# Fitting a minibinder to an archaeal THUMP domain-containing protein

How can a binder cover exposed hydrophobic side chains while accommodating the charged groups around them? This site poses that problem, with tryptophan and leucine on a helix, several arginines close by, and a stretch of strand alongside. It belongs to a THUMP domain-containing protein from a Candidatus Bathyarchaeota archaeon.

Target sequence, possibly one domain of the protein: MKGYNLLATAERRRLGRACSQLWLNLREVGDANPSVSRTRYRGLLRAKTSLDPEEAVNLLRSHMASSPSKYDLLFRVLPVLSWVPSDLDLIAEEAEKQSARMSRGETYRVTVEKRGTGLRSRELVEAVAGRIDNPVKLVEPDWVVLVEVVGNWTGVSVVKPLATLNIQKEAYALRLKGE

Starting minibinder, 77 residues: MTSKNDGPTLRIDDDGIIVSLEADDGSRVSILEIFVEDRGDRSFLFVDAEKEDGEFLFAQIELTPKQAARAREALAR

Predicted complex (target, then binder):
């Protein structure tokens, strides 16, 4: 998992085609040589981009707005800032390290997605929250701590709420706005 | 010549379609899917594969129009 700085969720019955969509879309937004592959976890793709991963998601968002059919096999795309072993203490330590991105008084929420693990979501949230001094706010936080457990490796990313592209939801919102 | 990434490499012969997939570590691979996809007037061959240890590979190469026609014909069999 190290070196992969994007995760994506995709249509399980067409993962090879979903990989080609993500690869082609990354090239069209300025990454000349991305790496994309499926993972052993159904519907989960990984990518390595030379772009800053948060900027890559923003570029893909804009690209999707103009070309929504190029994303019809993809559901979510999110940045991964760091990978650590899937261990409560190491995950919480990495989240604490990245919490330096937040200014004093800014709020956050922890979001957990799990694959191939016995780690419990409540314990993950409690371990992370126990290391971060900033206040928790579940609705409209300033930041999100993304905890993406992928078997023995966990992606930890302290990012803005819009750092994750939700293709179905955002495409629907664009139709309402663009008429 | 192919455009290479950090992963596996695909090669195509002008006399026909010979797809060579080389894992970085020399492992044997099993092809899960091979297909041609267009973006505008450009065509690409994609190969989705699995290594002996269960790790997945995904490789791609841009095709000329002649290569794309030959690849589509071969894959339709």
């Amino acid at each position: 998992m190290k070196g992969y700085n994007l995760l994506a969720t995709a249509e399980r019955r067409r993962l090879g085609r979903a990989c080609s969509q993500l690869w082609l879309n990354l090239r069209e937004v300025g990454d000349a040589n991305p790496s994309v592959s499926r993972t052993r976890y159904r519907g989960l793709l990984r990518a390595k981009t030379s772009l800053d991963p948060e900027e890559a998601v923003n570029l893909l968002r804009s690209h999707m707005a103009s070309s929504p059919s190029k994303y019809d096999l993809l559901f979510r795309v999110l940045p991964v800032l760091s990978w650590v072993p899937s261990d409560l203490d190491l995950i919480a330590e990495e989240a604490e390290k990245q919490s330096a991105r937040m200014s004093r008084g800014e709020t956050y929420r922890v979001t957990v997605e799990k694959r191939g693990t016995g780690l419990r979501s409540r314990e993950l949230v409690e371990a992370v929250a126990g290391r971060i001094d900033n206040p928790v706010k579940l609705v409209e936080p300033d930041w999100v701590v993304l905890v993406e457990v992928v078997g023995n490796w966990t992606g930890v990313s302290v990012v803005k709420p819009l750092a994750t592209l939700n293709i179905q939801k955002e495409a629907y919102a664009l139709r309402l706005k663009g008429e | 010549m192919t455009s290479k990434n950090d992963g596996p490499t695909l090669r195509i012969d002008d006399d026909g379609i010979i797809v060579s997939l080389e894992a970085d570590d020399g492992s044997r691979v099993s092809i899960l899917e091979i297909f041609v996809e267009d973006r505008g007037d450009r065509s690409f061959l994609f190969v989705d594969a699995e290594k002996e240890d269960g790790e997945f590979l995904f490789a791609q190469i841009e095709l000329t129009p002649k290569q794309a026609a030959r690849a589509r014909e071969a894959l339709a069999r």

All structures and outcomes here are computed rather than measured, and real binding may differ. Each design makes replacements in the template, meaning the best binder so far. Replaced residues always belong to the binder.

## 1. What does A74->I do?

A74->I leaves predicted binding about the same. Position 74 lies in the binder's helix, where neither alanine nor the bulkier isoleucine keeps in touch with the target. The starting design remains the template.

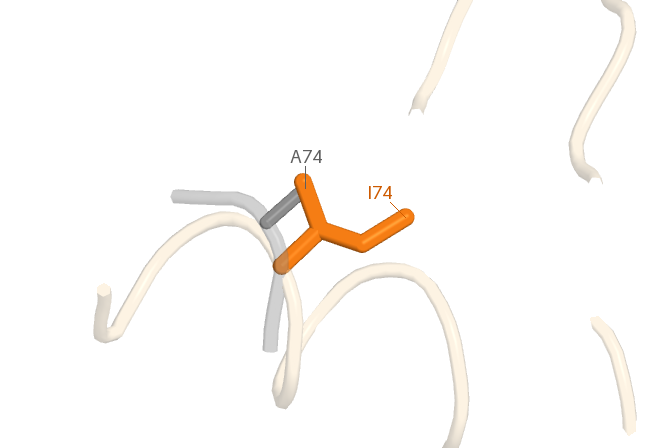
A74->I has no target residue near enough to draw; close-ups show the old side chain in gray, the new one in orange and any target residues in blue. Only one of the repeated predictions is pictured each time, with dashes for its possible hydrogen bonds; the text follows the consensus of the predictions, so the two can differ.

## 2. What happens with P8->V and D38->T?

With P8->V and D38->T, the design is predicted to bind more tightly and becomes the template. Neither position, in strands 2 and 4, holds a lasting contact with the target before or after. However, binder loop residue D6 gains hydrogen bonds to target Y4 and S35.

Valine and threonine generally suit strands better than proline and aspartate, so they may steady the sheet and help place the loop. Their separate contributions are unknown.

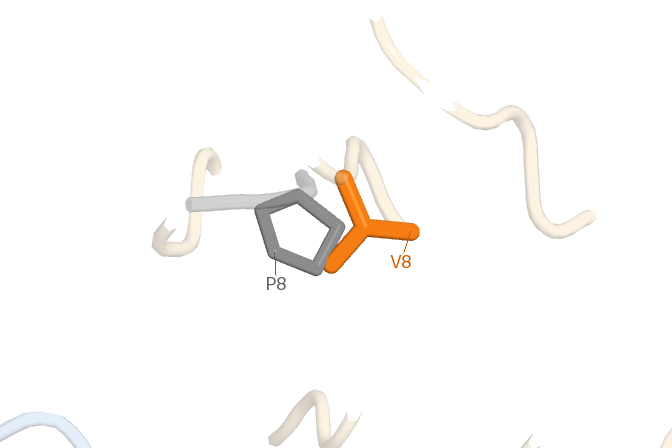
P8->V, with no target residue close enough to show.

## 3. How does R42->E affect binding?

R42->E has essentially no predicted effect, and the template keeps arginine. In strand 5, binder R42 sits near another positive residue, target R27. Glutamate turns this into a salt bridge, and binder F44 also reaches that arginine, while binder D6 loses its hydrogen bond to target S35. The changes may offset each other, or the salt bridge may gain little over contact with water.

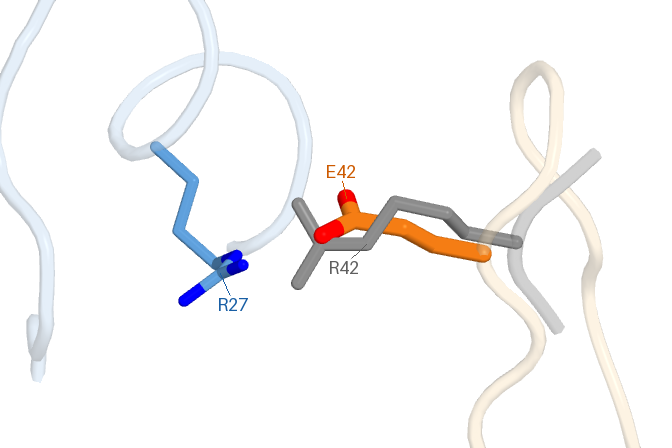
R42->E beside target R27.

## 4. What comes of L32->Y with F35->A?

Together, L32->Y and F35->A make predicted binding far weaker, and both are dropped. In strand 4, binder F35 covers target G16, R17 and S20, whereas alanine only grazes R17. Tyrosine at 32 meets target R38 more fully than leucine does. Meanwhile, binder F46 shifts from target W23 and L24 toward G16 and R17.

Removing the ring at 35 may leave a gap that disturbs neighboring packing, though the tyrosine could also contribute.

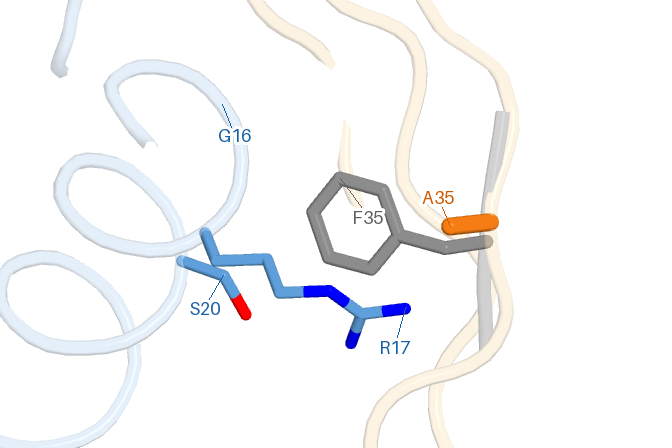
F35->A with target G16, R17 and S20.

## 5. Does V29->I make a difference?

V29->I leaves computed binding about level and is not kept. Neither side chain at this strand 4 position engages the target steadily. Binder D6 again loses its hydrogen bond to target S35, which suggests that this bond alone counts for little.

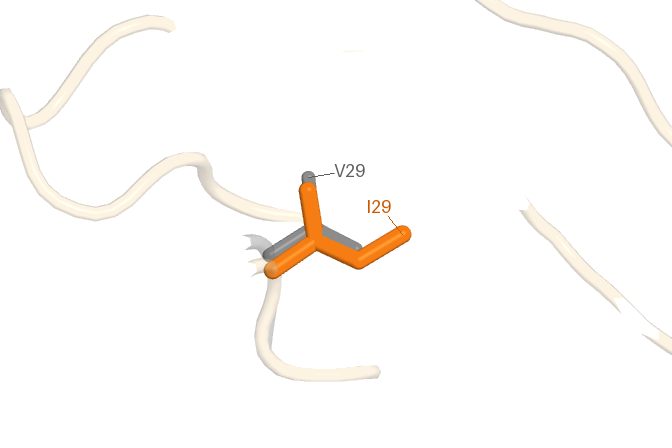
V29->I, with no target residue within drawing range.

## 6. How do R39->K and F44->L fare?

The design with R39->K and F44->L is predicted to bind worse, so the template stands. Lysine in strand 4 keeps the salt bridge to target E28 and the contact with L24, but loses arginine's hydrogen bond to N25 and its contact with K70. Leucine in strand 5 still meets target W23 but no longer reaches L24.

Both new side chains preserve the general chemistry while covering less of the target, and either could explain the decline.

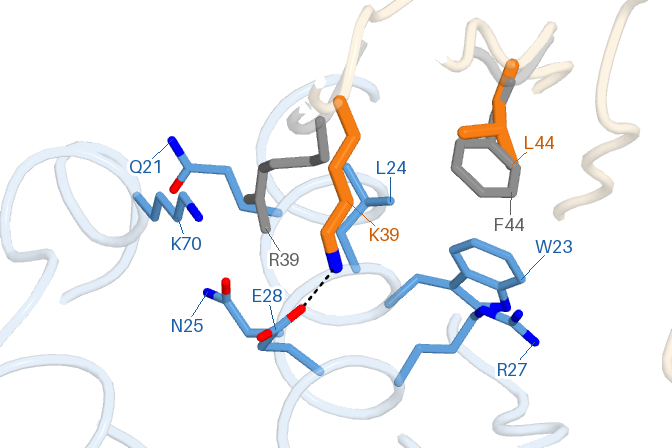
R39->K and F44->L among target residues including W23, L24, N25, E28 and K70.

## 7. What is the effect of F46->I?

With F46->I, computed binding goes down sharply, and phenylalanine stays. From strand 5, its ring spans S20, W23 and L24 on the target helix, while isoleucine reaches only S20. Binder F58 also shifts, gaining target W23 and losing G16. Since isoleucine is hydrophobic too, this single replacement suggests that the ring's reach and flat shape are what suit the patch.

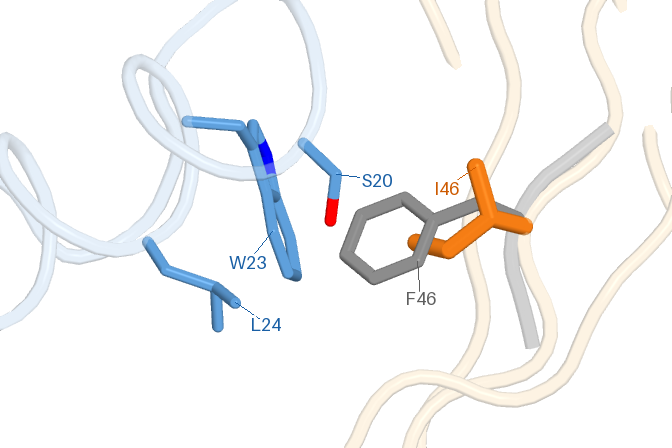
F46->I facing target S20, W23 and L24.

## 8. What follows from F35->L?

After F35->L, predicted binding is about as strong as before, and the template is unchanged. Leucine still rests against target G16 and R17, though it misses S20. Binder E33 loses its salt bridge to target R17, and binder D48 its contact with target G16, at little apparent cost. A medium-sized hydrophobic side chain seems to fill enough of the space that alanine leaves open.

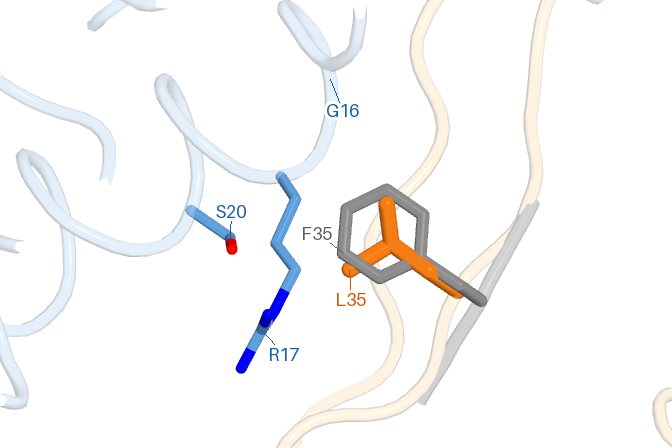
F35->L next to target G16, R17 and S20.

## 9. How does the binder respond to I34->V?

I34->V makes predicted binding stronger, and this design becomes the template. Neither residue has a persistent target contact, so the contacts do not explain the gain. Side chains alternate sides along a strand, and position 34 lies between the target-facing E33 and F35 in strand 4. An effect on the binder's internal packing is therefore one possibility.

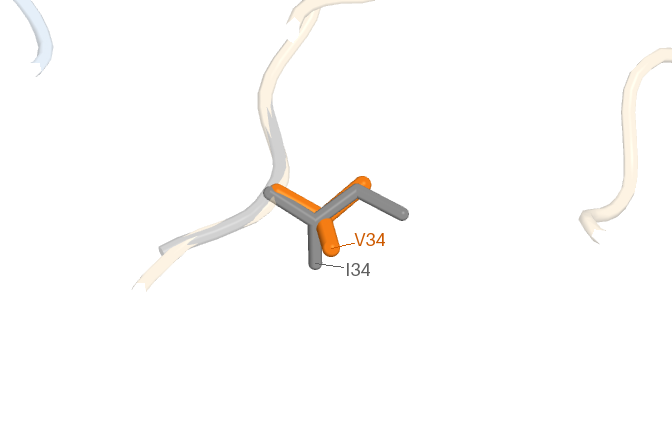
I34->V, with no target residue near enough to appear.

## 10. What does F56->Y change?

The predicted effect of F56->Y is neutral, and it is not carried forward. In strand 6, either ring lies against target R38, T39 and R40. The added hydroxyl appears to be accommodated without finding a new partner on the target.

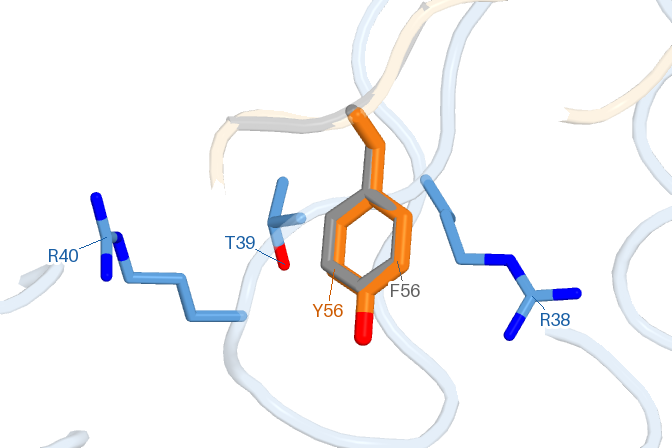
F56->Y alongside target R38, T39 and R40.

## 11. What happens with L32->W?

With L32->W, the design is predicted to bind about as well as the template, which keeps leucine. Tryptophan in strand 4 settles against target R38, which leucine merely brushes. Aromatic rings often pair well with arginine, but here the fuller contact brings no clear benefit.

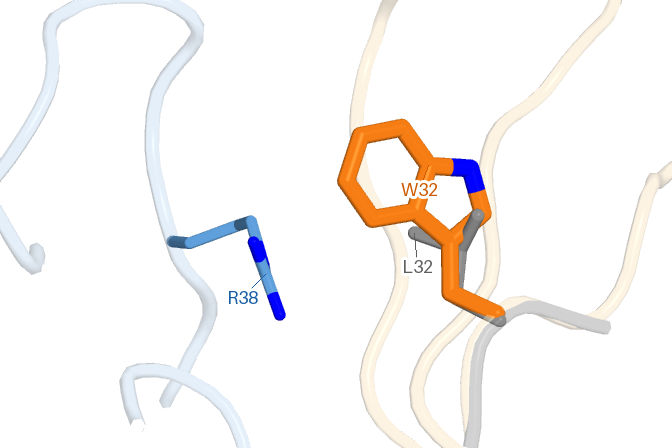
L32->W near target R38.

## 12. How does E55->L fare?

The E55->L design is predicted to bind more weakly and is set aside. Glutamate in strand 6 forms a salt bridge with target R46, whereas leucine finds no regular partner. The hydrogen bond from binder D6 to target S35 also disappears, but designs 3 and 5 tolerate that loss, making the missing charge pair the likelier cause.

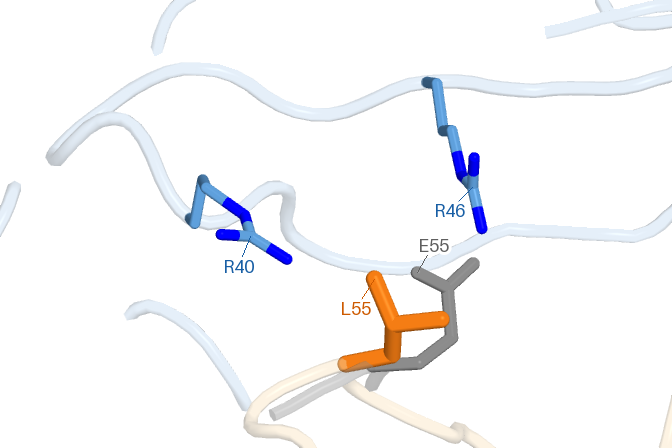
E55->L with target R40 and R46.

## 13. What do E33->Q and F58->L do together?

The predicted effect of E33->Q with F58->L is negative, and neither is kept. Glutamine in strand 4 trades the salt bridge to target R17 for glancing contact with G16 and R17. In strand 6, binder F58 spans the target's helix (G16, C19, S20) and strand (V36, S37), while leucine retains only C19. Binder D6 also loses its packing against target S35 and its salt bridge to K48.

Design 8 tolerates losing the E33 salt bridge, which points toward the missing ring without isolating it.

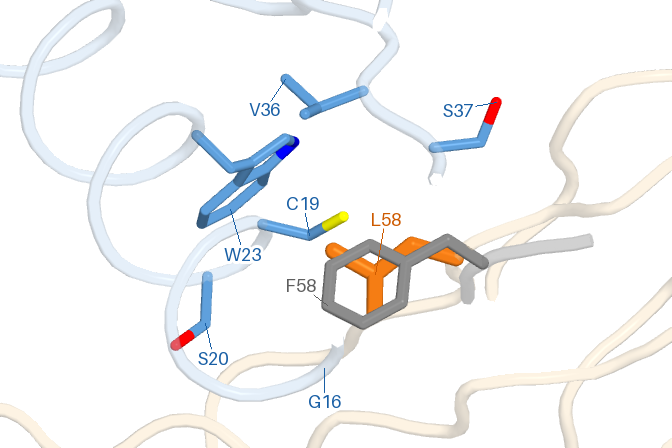
F58->L amid target G16, C19, S20, W23, V36 and S37.

## 14. What results from D6->N and D48->G?

Computed binding goes down with D6->N and D48->G, so both aspartates stay. In the loop, asparagine hydrogen-bonds to target Y4 and K48 but cannot keep the salt bridge to K48. Glycine in strand 5 gives up the salt bridge to target R38 and the contact with G16, and binder E33 loses its pairing with target R17.

New hydrogen bonds from binder N5 to target S35 and the P34 backbone do not make up the difference. Lost charge pairs, or a strand loosened by glycine, could be responsible.

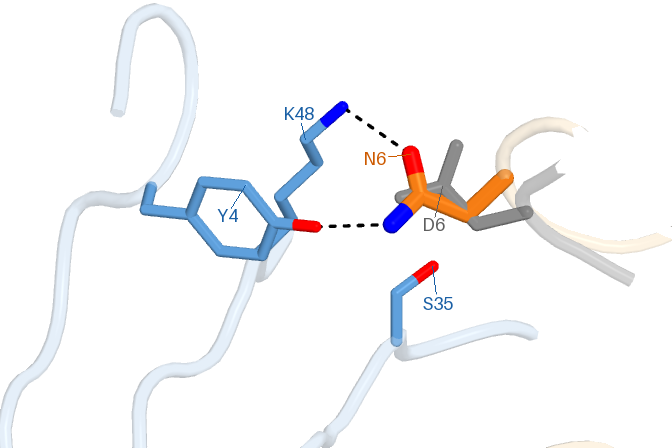
D6->N beside target Y4, S35 and K48.

## 15. Does F35->M alter binding?

F35->M hardly moves predicted binding, and the template stays as it is. Like leucine, methionine covers target G16 and R17 but not S20. Binder E33 loses its salt bridge to target R17, and binder F58 its contact with target G16. Position 35 again seems to need some hydrophobic bulk, though not necessarily a ring.

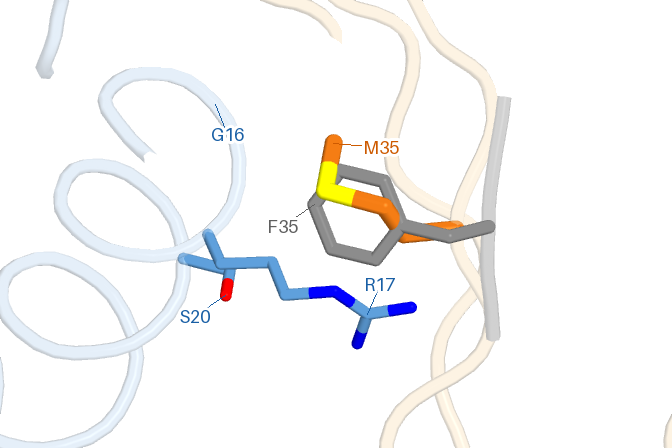
F35->M facing target G16, R17 and S20.

## 16. How do F56->W and Q60->M affect the design?

With F56->W and Q60->M, the design is predicted to bind much worse and is discarded. Both strand 6 positions keep their target partners: R38, T39 and R40 for position 56, and W23 for position 60. Binder D6 loses its hydrogen bond to target S35, but the contacts do not account for so large a drop. Tryptophan may be too bulky, or methionine may suit its surroundings less well than polar glutamine.

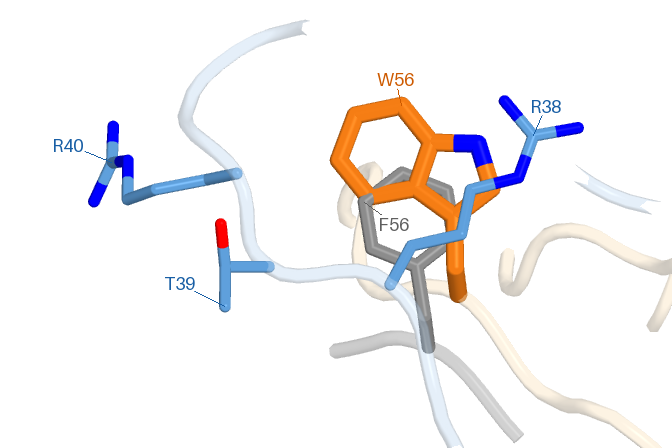
F56->W with target R38, T39 and R40.

## 17. What does R39->N do?

R39->N makes predicted binding weaker, so arginine remains. Asparagine still touches target L24 and hydrogen-bonds to K70, removing a positive charge from beside that lysine. However, it loses the salt bridge to target E28 and the hydrogen bond to N25. Arginine's ability to reach both, which lysine also lacks in design 6, seems to outweigh any repulsion.

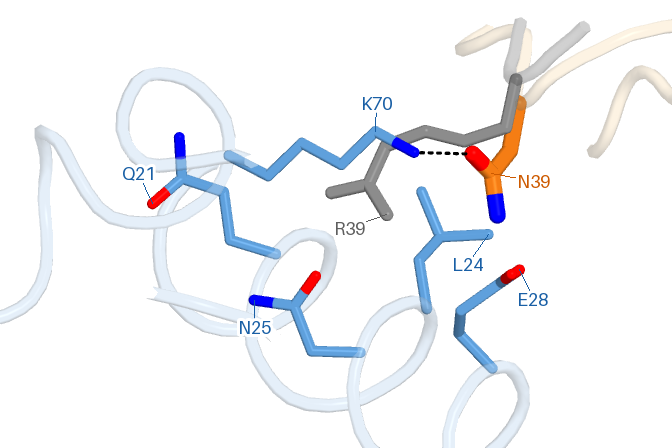
R39->N among target Q21, L24, N25, E28 and K70.

## 18. What comes of F56->E with F58->H?

F56->E with F58->H has a strongly negative predicted effect, and neither enters the template. Glutamate forms a salt bridge with target R38 but leaves T39 and R40. Histidine keeps target G16 and C19 while losing S20, V36 and S37. Binder E55 also loses its salt bridge to target R46. A new charge pair appears to be a poor exchange for broad nonpolar coverage, though each replacement's share is unknown.

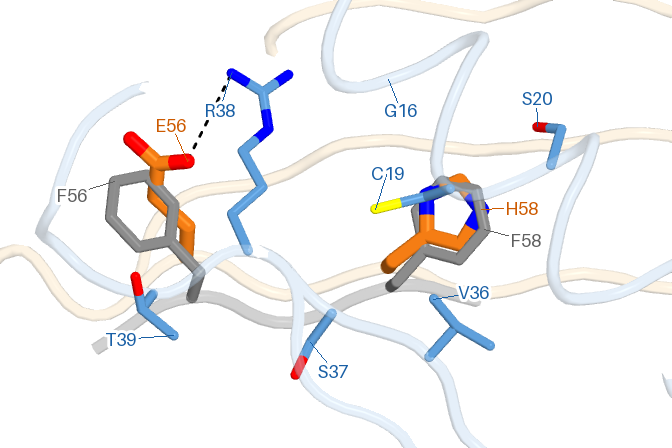
F56->E and F58->H with target G16, C19, S20, V36, S37, R38 and T39.

## What does this target want from a binder?

The best overall is design 9, which carries P8->V, I34->V and D38->T and is predicted to bind far more tightly than the starting binder.

Final sequence: MTSKNDGVTLRIDDDGIIVSLEADDGSRVSILEVFVETRGDRSFLFVDAEKEDGEFLFAQIELTPKQAARAREALAR

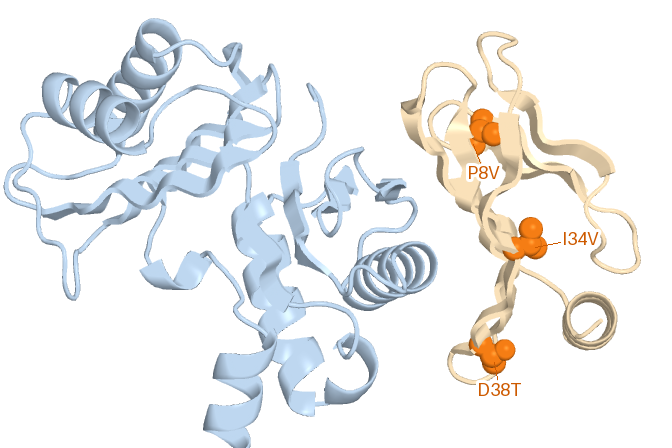
The final complex, with the target in pale blue, the binder in pale orange and the side chains that differ from the start as orange spheres.

None of the retained replacements makes steady contact with the target, so the predictions seem to reward strand residues that support the existing binding face from outside it.

On that face, they favor a hydrophobic, largely aromatic center. The clearest case is binder F46, over target S20, W23 and L24. Paired replacements also suggest keeping binder F44 against target W23 and L24, and binder F58 across the target's helix and strand. Binder position 35 accepts phenylalanine, leucine or methionine, and position 56 accepts phenylalanine or tyrosine.

Around this center, the predictions favor particular polar partners: binder R39 for target E28 and N25, and binder E55 for target R46. Less certainly, they favor binder D6 and D48 for target K48 and R38, respectively.

They argue against isoleucine at binder position 46, asparagine at 39 and leucine at 55. On evidence from paired replacements, they also discourage alanine at 35, smaller or more polar side chains at 58, glutamate at 56, and tryptophan at 56 combined with methionine at 60. An added salt bridge at 42 or a larger contact at 32 leaves predicted binding about where it is.